Designing a nanobody against a phage tail assembly chaperone

The target is a tail assembly chaperone, or possibly one domain of it, from an unclassified Queuovirinae phage.

Target sequence: MDMTKFYTRDSAEKGIKLPLILPNGEKTDEYLVVLGVDSDTFRKANTVAIRSSANVRMTMPKATEEELAAAQDEIELELIATLVTDWSFETECTKANVIEFLRNAPQLRDAVNIKAASRAAFFEKGATN

Starting nanobody, numbered sequentially like the target: DVQLVESGGGLVQAGGSLRVSCAASGRTSRLYVMGWFRQAPGKEREFVAAIILYDDSTYYADSVKGRFTISRDSAKNTVYLQMNSLKPEDTAVYYCAAGVISLGSLALEAKNYWYWGQGTQVTVSS

Co-folded model of the target and the binder:
């Protein structure tokens, strides 16, 4: 068996479509393009996010505990948003727009998080996108 | 923020069993994975087991498969590591860790975990 059949990095970097469902369960034609956790893009972002998270208290010495928690959540959101590289919406898919979208659609933030770890989905879908 | 507190460590004879626990408090709704790592004196921290909080899928280091079981009580935000058939080489400080990304097989790598407990000592005598 060809050893390249076990490769996941390129498929994870291409990403796969995540179909979007409204909160009431209604299916739509909308989708996000989501990277896999094996992608170089995600792995680099994750390293940066972990360092930022470890230093948040030091960079905000006068912040309340509530403000520190909000800063942590923002670092997490920014990391999750890195996973979304395209979408079906007419709005341009920029990092800022993805962050705002996921902030206001926490169920989709969760869906992106879970989908990115589903290696099997990227193995086949990444090859045919 | 998130705090992790381990408990249940101690001294046990080879072949014996021990259960360690990790209680998570604070912003726990954002945790997607919890795991156990261990560090013996003079060695690097190594992966032991992890559980994905979304679907309870589990991962184990080859050295503990069939002997250790990771589980959780979602009502109490607590993760357990049941350690059976203990060997002297299992002696280590056991650390609880938690992550904010559903990691899949990346759960084996310590660098991907955001939060860490203080550790609990497990000593297996021969």
């Amino acid at each position: 068996m060809d050893m390249t059949k076990f490769y996941t990095r390129d498929s994870a970097e291409k990403g796969i479509k995540l179909p979007l469902i409204l909160p009431n369960g209604e299916k739509t034609d909308e989708y996000l393009v989501v990277l896999g956790v094996d992608s170089d893009t995600f792995r680099k972002a994750n390293t940066v996010a972990i360092r930022s998270s470890a230093n948040v208290r030091m960079t905000m010495p006068k912040a309340t505990e509530e403000e520190l928690a909000a800063a942590q959540d923002e670092i997490e959101l920014e990391l999750i948003a890195t996973l979304v590289t395209d979408w079906s919406f007419e709005t341009e898919c920029t990092k800022a727009n993805v962050i705002e979208f996921l902030r206001n659609a926490p169920q989709l933030r969760d869906a992106v998080n879970i989908k990115a770890a589903s290696r099997a989905a990227f193995f086949e879908k990444g090859a045919t996108n | 923020d998130v705090q992790l507190v381990e408990s249940g460590g101690g001294l046990v004879q080879a072949g014996g069993s021990l259960r360690v626990s990790c209680a998570a408090s604070g912003r726990t709704s954002r945790l997607y994975v919890m795991g156990w790592f261990r560090q013996a004196p003079g060695k690097e921290r190594e992966f032991v087991a992890a559980i994905i909080l979304y679907d309870d899928s589990t991962y184990y280091a080859d050295s503990v498969k069939g002997r250790f079981t990771i589980s959780r009580d979602s009502a109490k935000n607590t993760v357990y590591l049941q350690m059976n058939s203990l060997k002297p080489e299992d002696t280590a400080v056991y650390y609880c860790a938690a992550g904010v990304i559903s990691l899949g097989s990346l759960a084996l790598e310590a660098k991907n975990y955001w939060y860490w407990g203080q550790g609990t000592q497990v000593t297996v005598s021969s």

The site is mostly helical, with hydrophobic target residues such as Phe42, Ile50 and Leu79 among polar ones such as Arg43, Glu76 and Asn113. The nanobody meets it chiefly through its third binding loop, CDR3. All structures and binding outcomes here are computed predictions, not measurements. Each round mutates the incumbent, the best binder so far.

Problem 1. In CDR3, glycine 104 grazes target Ala117, and glutamate 109 forms a salt bridge with target Arg43. Is predicted binding worse or better on mutating glycine 104 to histidine and glutamate 109 to lysine?

Solution. Far worse, with no reliable placement on the target. Lysine may repel Arg43, or histidine may crowd the loop; the pair cannot be separated.

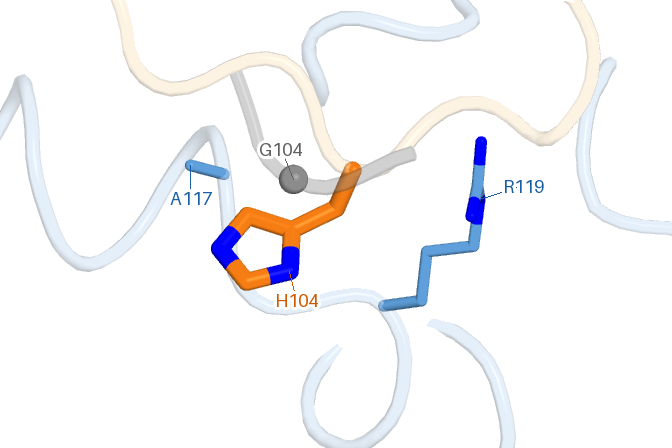
Glycine 104 to histidine, with the old residue gray, the new one orange, and target Ala117 and Arg119 blue. Only one of the repeated predictions is pictured each time, with dashes for its possible hydrogen bonds; the text goes by what most predictions agree on, which may be fewer bonds.

Problem 2. Glycine 99 in CDR3 has no lasting target contact. How is predicted binding affected by mutating glycine 99 to alanine?

Solution. Positively, making this the incumbent. Alanine makes no steady contact either, but hydrogen bonds appear from binder Ser102 to target Asn113 and from binder Trp114 to target Asn46. Being less flexible than glycine, alanine may steady the loop.

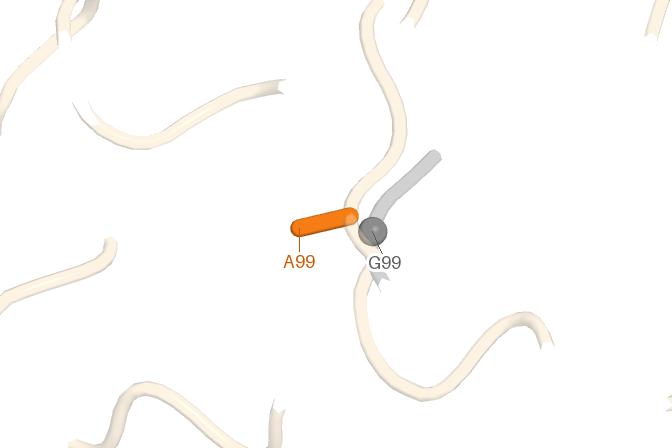
Glycine 99 to alanine, with no target residue close enough to draw.

Problem 3. Tyrosine 54 in CDR2 rests against target Ile114, and tyrosine 113 in CDR3 brushes target Ile50. Would a variant taking tyrosine 54 to glycine and tyrosine 113 to phenylalanine be expected to beat the incumbent?

Solution. Probably not; it falls far short, and no convincing complex emerges. Losing the ring that covers Ile114 is a plausible cause, though neither mutation is tested alone.

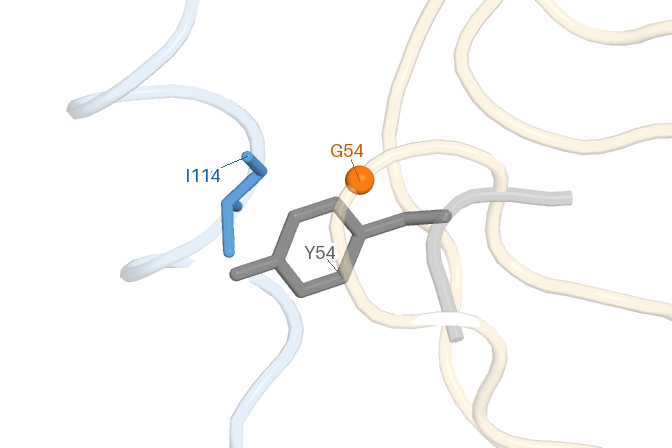
Tyrosine 54 to glycine, beside target Ile114.

Problem 4. Lysine 111 in CDR3 lies near another positive charge, target Arg43. Is lysine 111 to tryptophan worth pursuing for binding?

Solution. No, it is predicted to bind worse. Tryptophan lies against Arg43, while binder Ser102 loses a hydrogen bond to target Asn113. The bulky ring may disturb the loop.

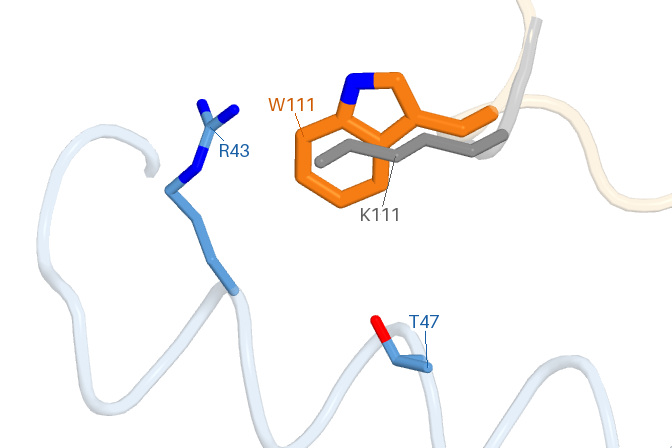
Lysine 111 to tryptophan, with target Arg43 and Thr47.

Problem 5. In CDR3, serine 102 hydrogen-bonds to target Asn113, and leucine 106 leans on target Val37. Is modelled binding worse or better on mutating serine 102 to asparagine and leucine 106 to arginine?

Solution. Worse. Asparagine keeps only the backbone hydrogen bond and presses against target Asn113 and Ala117. Arginine still meets Val37 and gains a salt bridge to target Asp38, but it also abuts target Arg43, which loses its bridge to binder Glu109. The new charge pair may come at the expense of the old, though either mutation could be responsible.

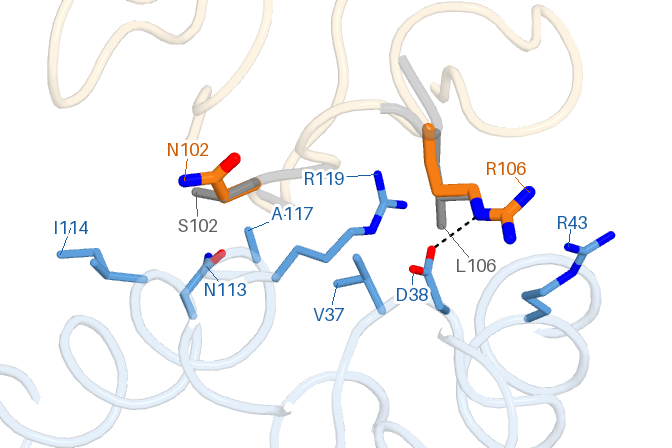
Leucine 106 to arginine and serine 102 to asparagine, with target Val37, Asp38, Arg43, Asn113 and Ala117.

Problem 6. Arginine 30 in CDR1 forms salt bridges with target Asp73 and Asp110 and lies against target Arg109; tyrosine 113 skims target Ile50. How is predicted binding affected by mutating arginine 30 to serine and tyrosine 113 to methionine?

Solution. Positively, and both mutations join the incumbent. Serine just reaches target Glu76, methionine skims Ile50, and binder Leu103 settles against target Phe42. Relief of repulsion from Arg109 may outweigh the lost bridges, but methionine could also contribute.

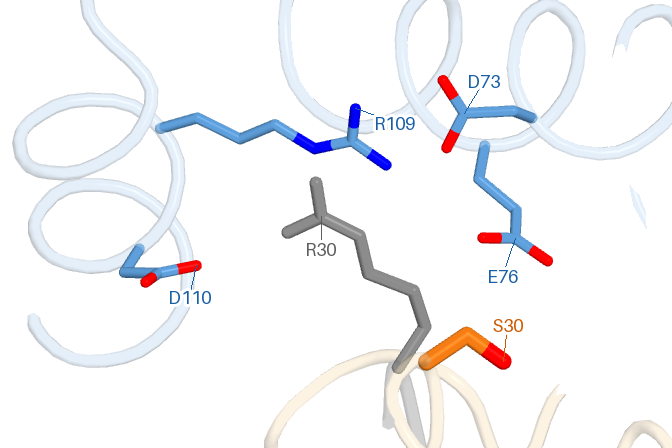
Arginine 30 to serine, with target Asp73, Glu76, Arg109 and Asp110.

Problem 7. Tyrosine 115 in CDR3 hydrogen-bonds to target Gln72. If built, would the tyrosine 115 to tryptophan variant beat the incumbent?

Solution. Probably not; predicted binding is far worse, with no dependable bound arrangement. Tryptophan lacks the hydroxyl and may be too broad for this polar spot.

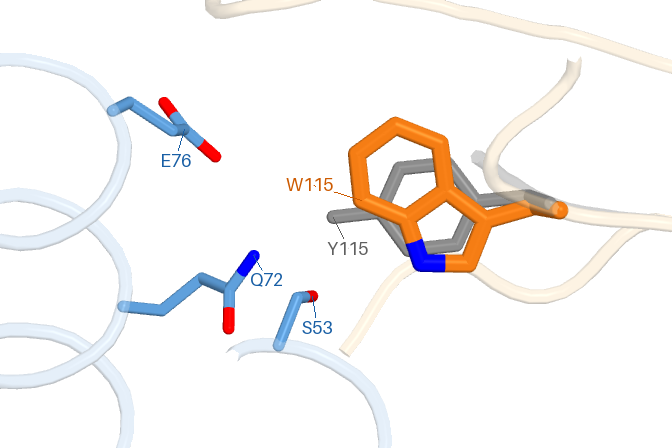
Tyrosine 115 to tryptophan, overlaid on the earlier pose, with target Ser53, Gln72 and Glu76.

Problem 8. Alanine 107 in CDR3 has no consistent target partner. Is alanine 107 to valine worth pursuing for binding?

Solution. No, it is predicted to bind far worse, and its placement is uncertain. Contacts do not explain this; branched valine may strain the loop.

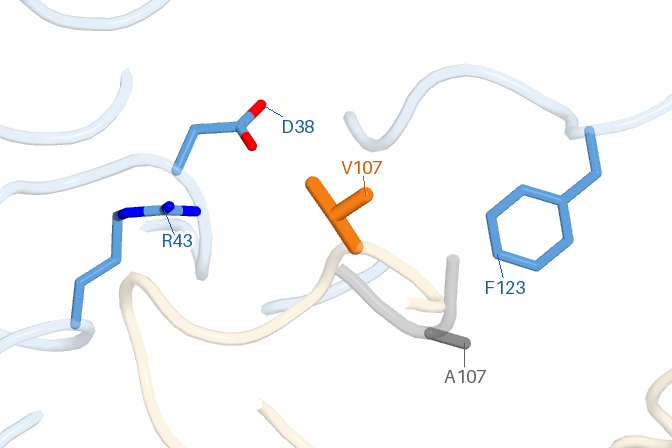
Alanine 107 to valine, overlaid on the earlier pose, with target Asp38, Arg43 and Phe123.

Problem 9. Isoleucine 101 in CDR3 sits against target Phe42. Is computed binding worse or better on mutating isoleucine 101 to leucine?

Solution. Far worse, and no trustworthy complex results. The two side chains match in size but branch differently, which suggests that this hydrophobic patch is selective about shape.

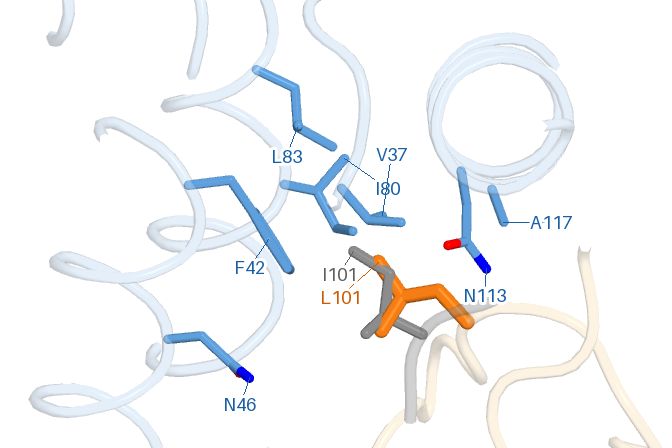
Isoleucine 101 to leucine, with target Val37, Phe42, Ile80 and Leu83.

Problem 10. Leucine 106 contacts target Val37. How is predicted binding affected by mutating leucine 106 to proline?

Solution. It isn't, really, so leucine stays. Proline rests on target Asp38, and binder Ser105 gains a backbone hydrogen bond to target Arg119, while binder Tyr115 loses its bond to target Gln72. Gains and losses may cancel.

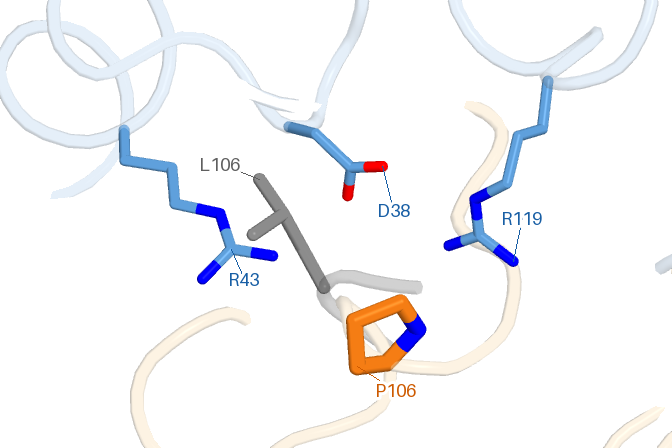
Leucine 106 to proline, with the old binder overlaid on the new pose, near target Asp38, Arg43 and Arg119.

Problem 11. Serine 102 has a backbone hydrogen bond to target Asn113. Assuming the serine 102 to tryptophan variant were built, would it beat the incumbent?

Solution. Probably not; it is predicted to fall far short. Tryptophan meets target Ala117 but gives up the backbone bond. Binder Tyr32 and Glu109 lose their links to target Asp110 and Arg43, respectively, although Tyr32 gains contact with target Ile114 and binder Ser30 hydrogen-bonds to target Glu76. The large ring seems to push the interface out of alignment.

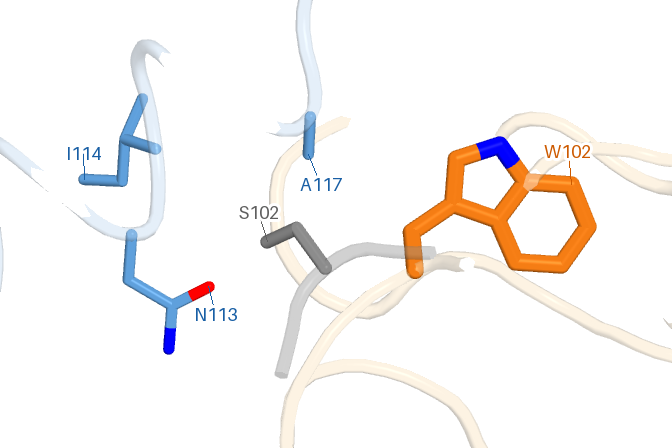
Serine 102 to tryptophan, with target Asn113, Ile114 and Ala117.

Problem 12. Serine 30 lightly touches target Glu76. Is serine 30 to tyrosine worth pursuing for binding?

Solution. No, modelled binding is worse, even though binder Asn112 gains a hydrogen bond to target Asn46. Tyrosine lies against target Arg109, as the original arginine does, so bulk here may be unwelcome.

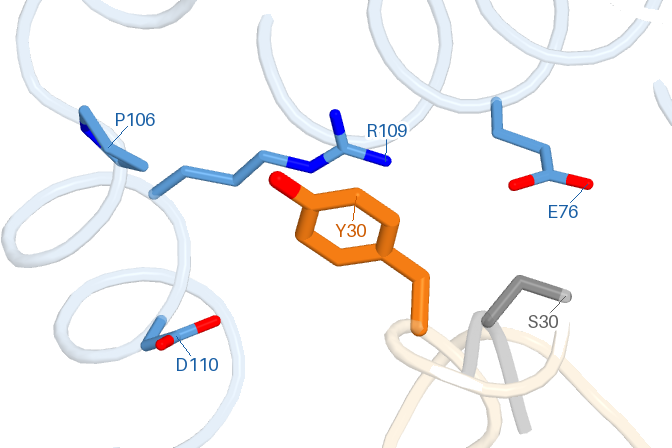
Serine 30 to tyrosine, with target Glu76, Pro106, Arg109 and Asp110.

Problem 13. Leucine 103 in CDR3 nestles against target Phe42. Is predicted binding worse or better on mutating leucine 103 to tyrosine?

Solution. Far worse. Tyrosine keeps that contact and hydrogen-bonds to target Asn46, but binder Trp114 loses its own bond to Asn46. Target Arg43 also loses its bridge to binder Glu109 and its closeness to binder Lys111. The longer side chain probably displaces useful neighbours.

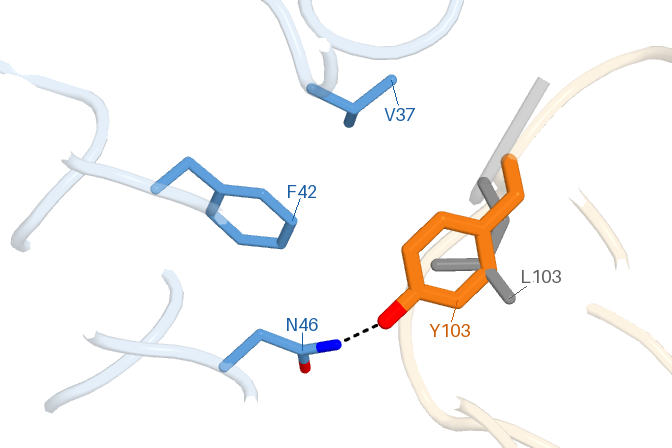
Leucine 103 to tyrosine, with target Val37, Phe42 and Asn46.

Problem 14. Isoleucine 101 adjoins target Phe42. If built, would the isoleucine 101 to phenylalanine variant beat the incumbent?

Solution. Probably not; computed binding is far worse. The ring reaches target Val37, Phe42, Ile80, Leu83, Asn113 and Ala116, but the nanobody shifts position. It apparently fits only by unseating the binder, so more contact need not mean a better fit.

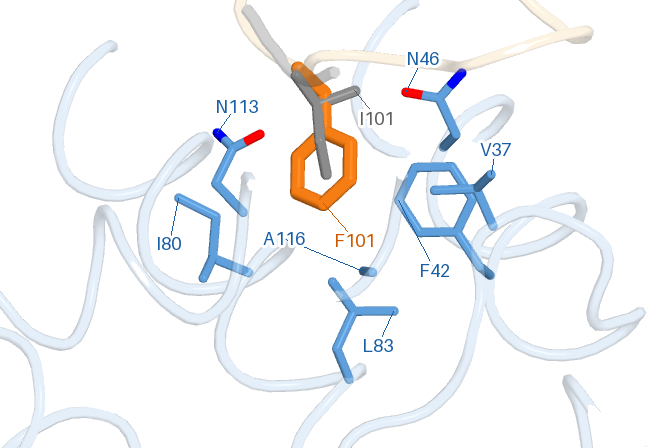
Isoleucine 101 to phenylalanine, with target Val37, Phe42, Ile80, Leu83, Asn113 and Ala116.

Problem 15. Leucine 108 in CDR3 makes no persistent target contact. Is leucine 108 to arginine worth pursuing for binding?

Solution. Yes, it is predicted to bind better and becomes the incumbent. Arginine has no steady partner either, so contacts leave the gain unexplained. A charged side chain may suit this position if it faces water.

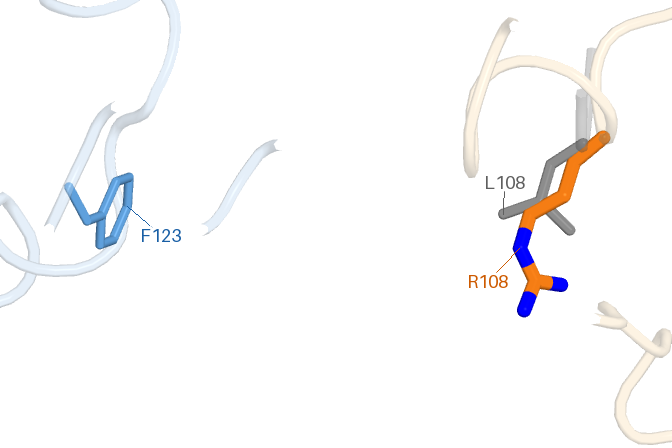
Leucine 108 to arginine, with target Phe123.

Problem 16. Alanine 110 in CDR3 has no stable contact with the target. Is modelled binding worse or better on mutating alanine 110 to proline?

Solution. Neither; it is about unchanged, and alanine stays. Proline adds no contact, and the loop seems to tolerate its rigid backbone.

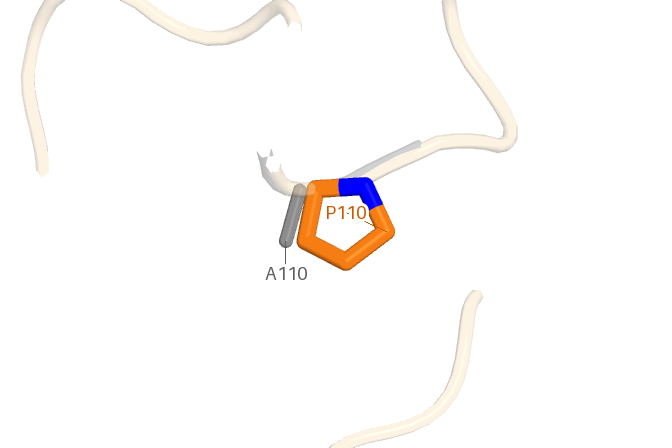
Alanine 110 to proline, with no target residue near enough to show.

Problem 17. Lysine 111 sits close to target Arg43. How is predicted binding affected by mutating lysine 111 to glutamate?

Solution. Very negatively, with no credible bound position. Simple charge pairing would favor glutamate, so the contacts offer no explanation. Since tryptophan also does worse, lysine may help maintain the loop's shape.

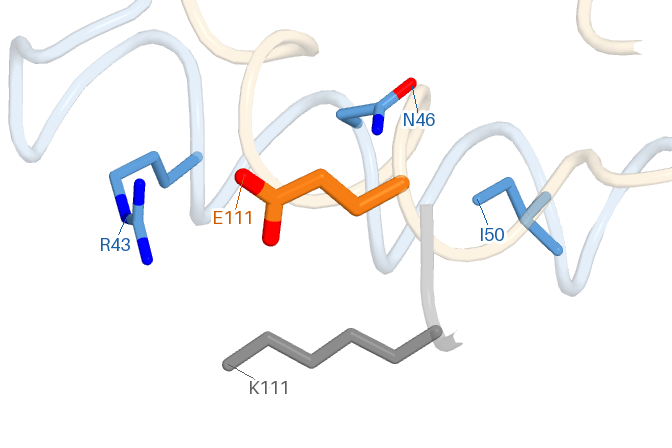
Lysine 111 to glutamate, overlaid on the earlier pose, with target Arg43, Asn46 and Ile50.

Problem 18. Serine 102 holds target Asn113 through a backbone hydrogen bond. Assuming the serine 102 to tyrosine variant were built, would it beat the incumbent?

Solution. Probably not; it is expected to bind far worse. Tyrosine keeps the bond and leans on target Ala117, but binder Leu103 parts from target Phe42. Every larger residue tried here meets Ala117, suggesting limited room.

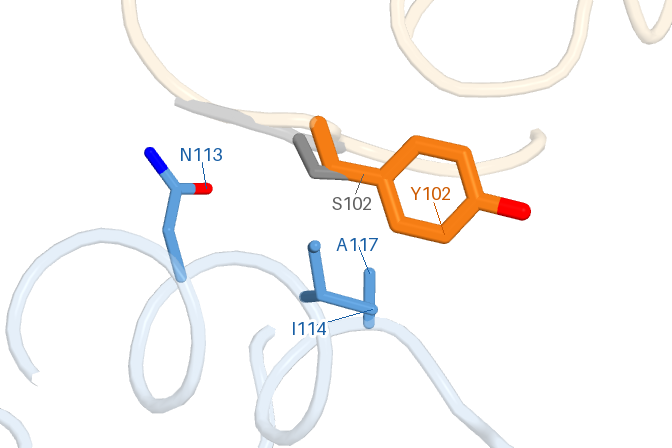
Serine 102 to tyrosine, with target Asn113, Ile114 and Ala117.

The best design comes from round 15 and is predicted to bind far better than the start, with a confidently modelled interface. It carries glycine 99 to alanine, arginine 30 to serine, tyrosine 113 to methionine and leucine 108 to arginine.

Final sequence: DVQLVESGGGLVQAGGSLRVSCAASGRTSSLYVMGWFRQAPGKEREFVAAIILYDDSTYYADSVKGRFTISRDSAKNTVYLQMNSLKPEDTAVYYCAAAVISLGSLAREAKNMWYWGQGTQVTVSS

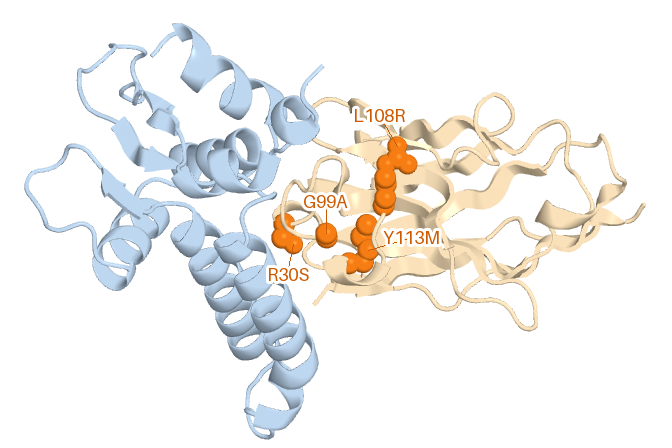
The final complex, with the target pale blue, the binder pale orange, and side chains that differ from the start as orange spheres.

The predictions favor a closely fitted hydrophobic core in CDR3: binder Ile101 and Leu103 against target Phe42, and binder Trp114, never varied, across target Ile50, Ile75 and Leu79. Around it they favor small Ser102 bonding to target Asn113, acidic Glu109 facing target Arg43, and Tyr115 bonding to target Gln72. From the other loops, binder Arg27 pairs with target Asp73 and Glu76, binder Tyr32 bonds to target Asp110, and binder Tyr54 covers target Ile114.

The predicted gains come from outside that core: alanine at binder position 99, arginine at 108, and serine at 30 together with methionine at 113. The predictions disfavor added bulk at binder positions 30, 102, 103, 107 and 115, a different shape at 101, and tryptophan or glutamate in place of Lys111. Overall, they favor preserving the fit of CDR3 over reaching for extra contacts.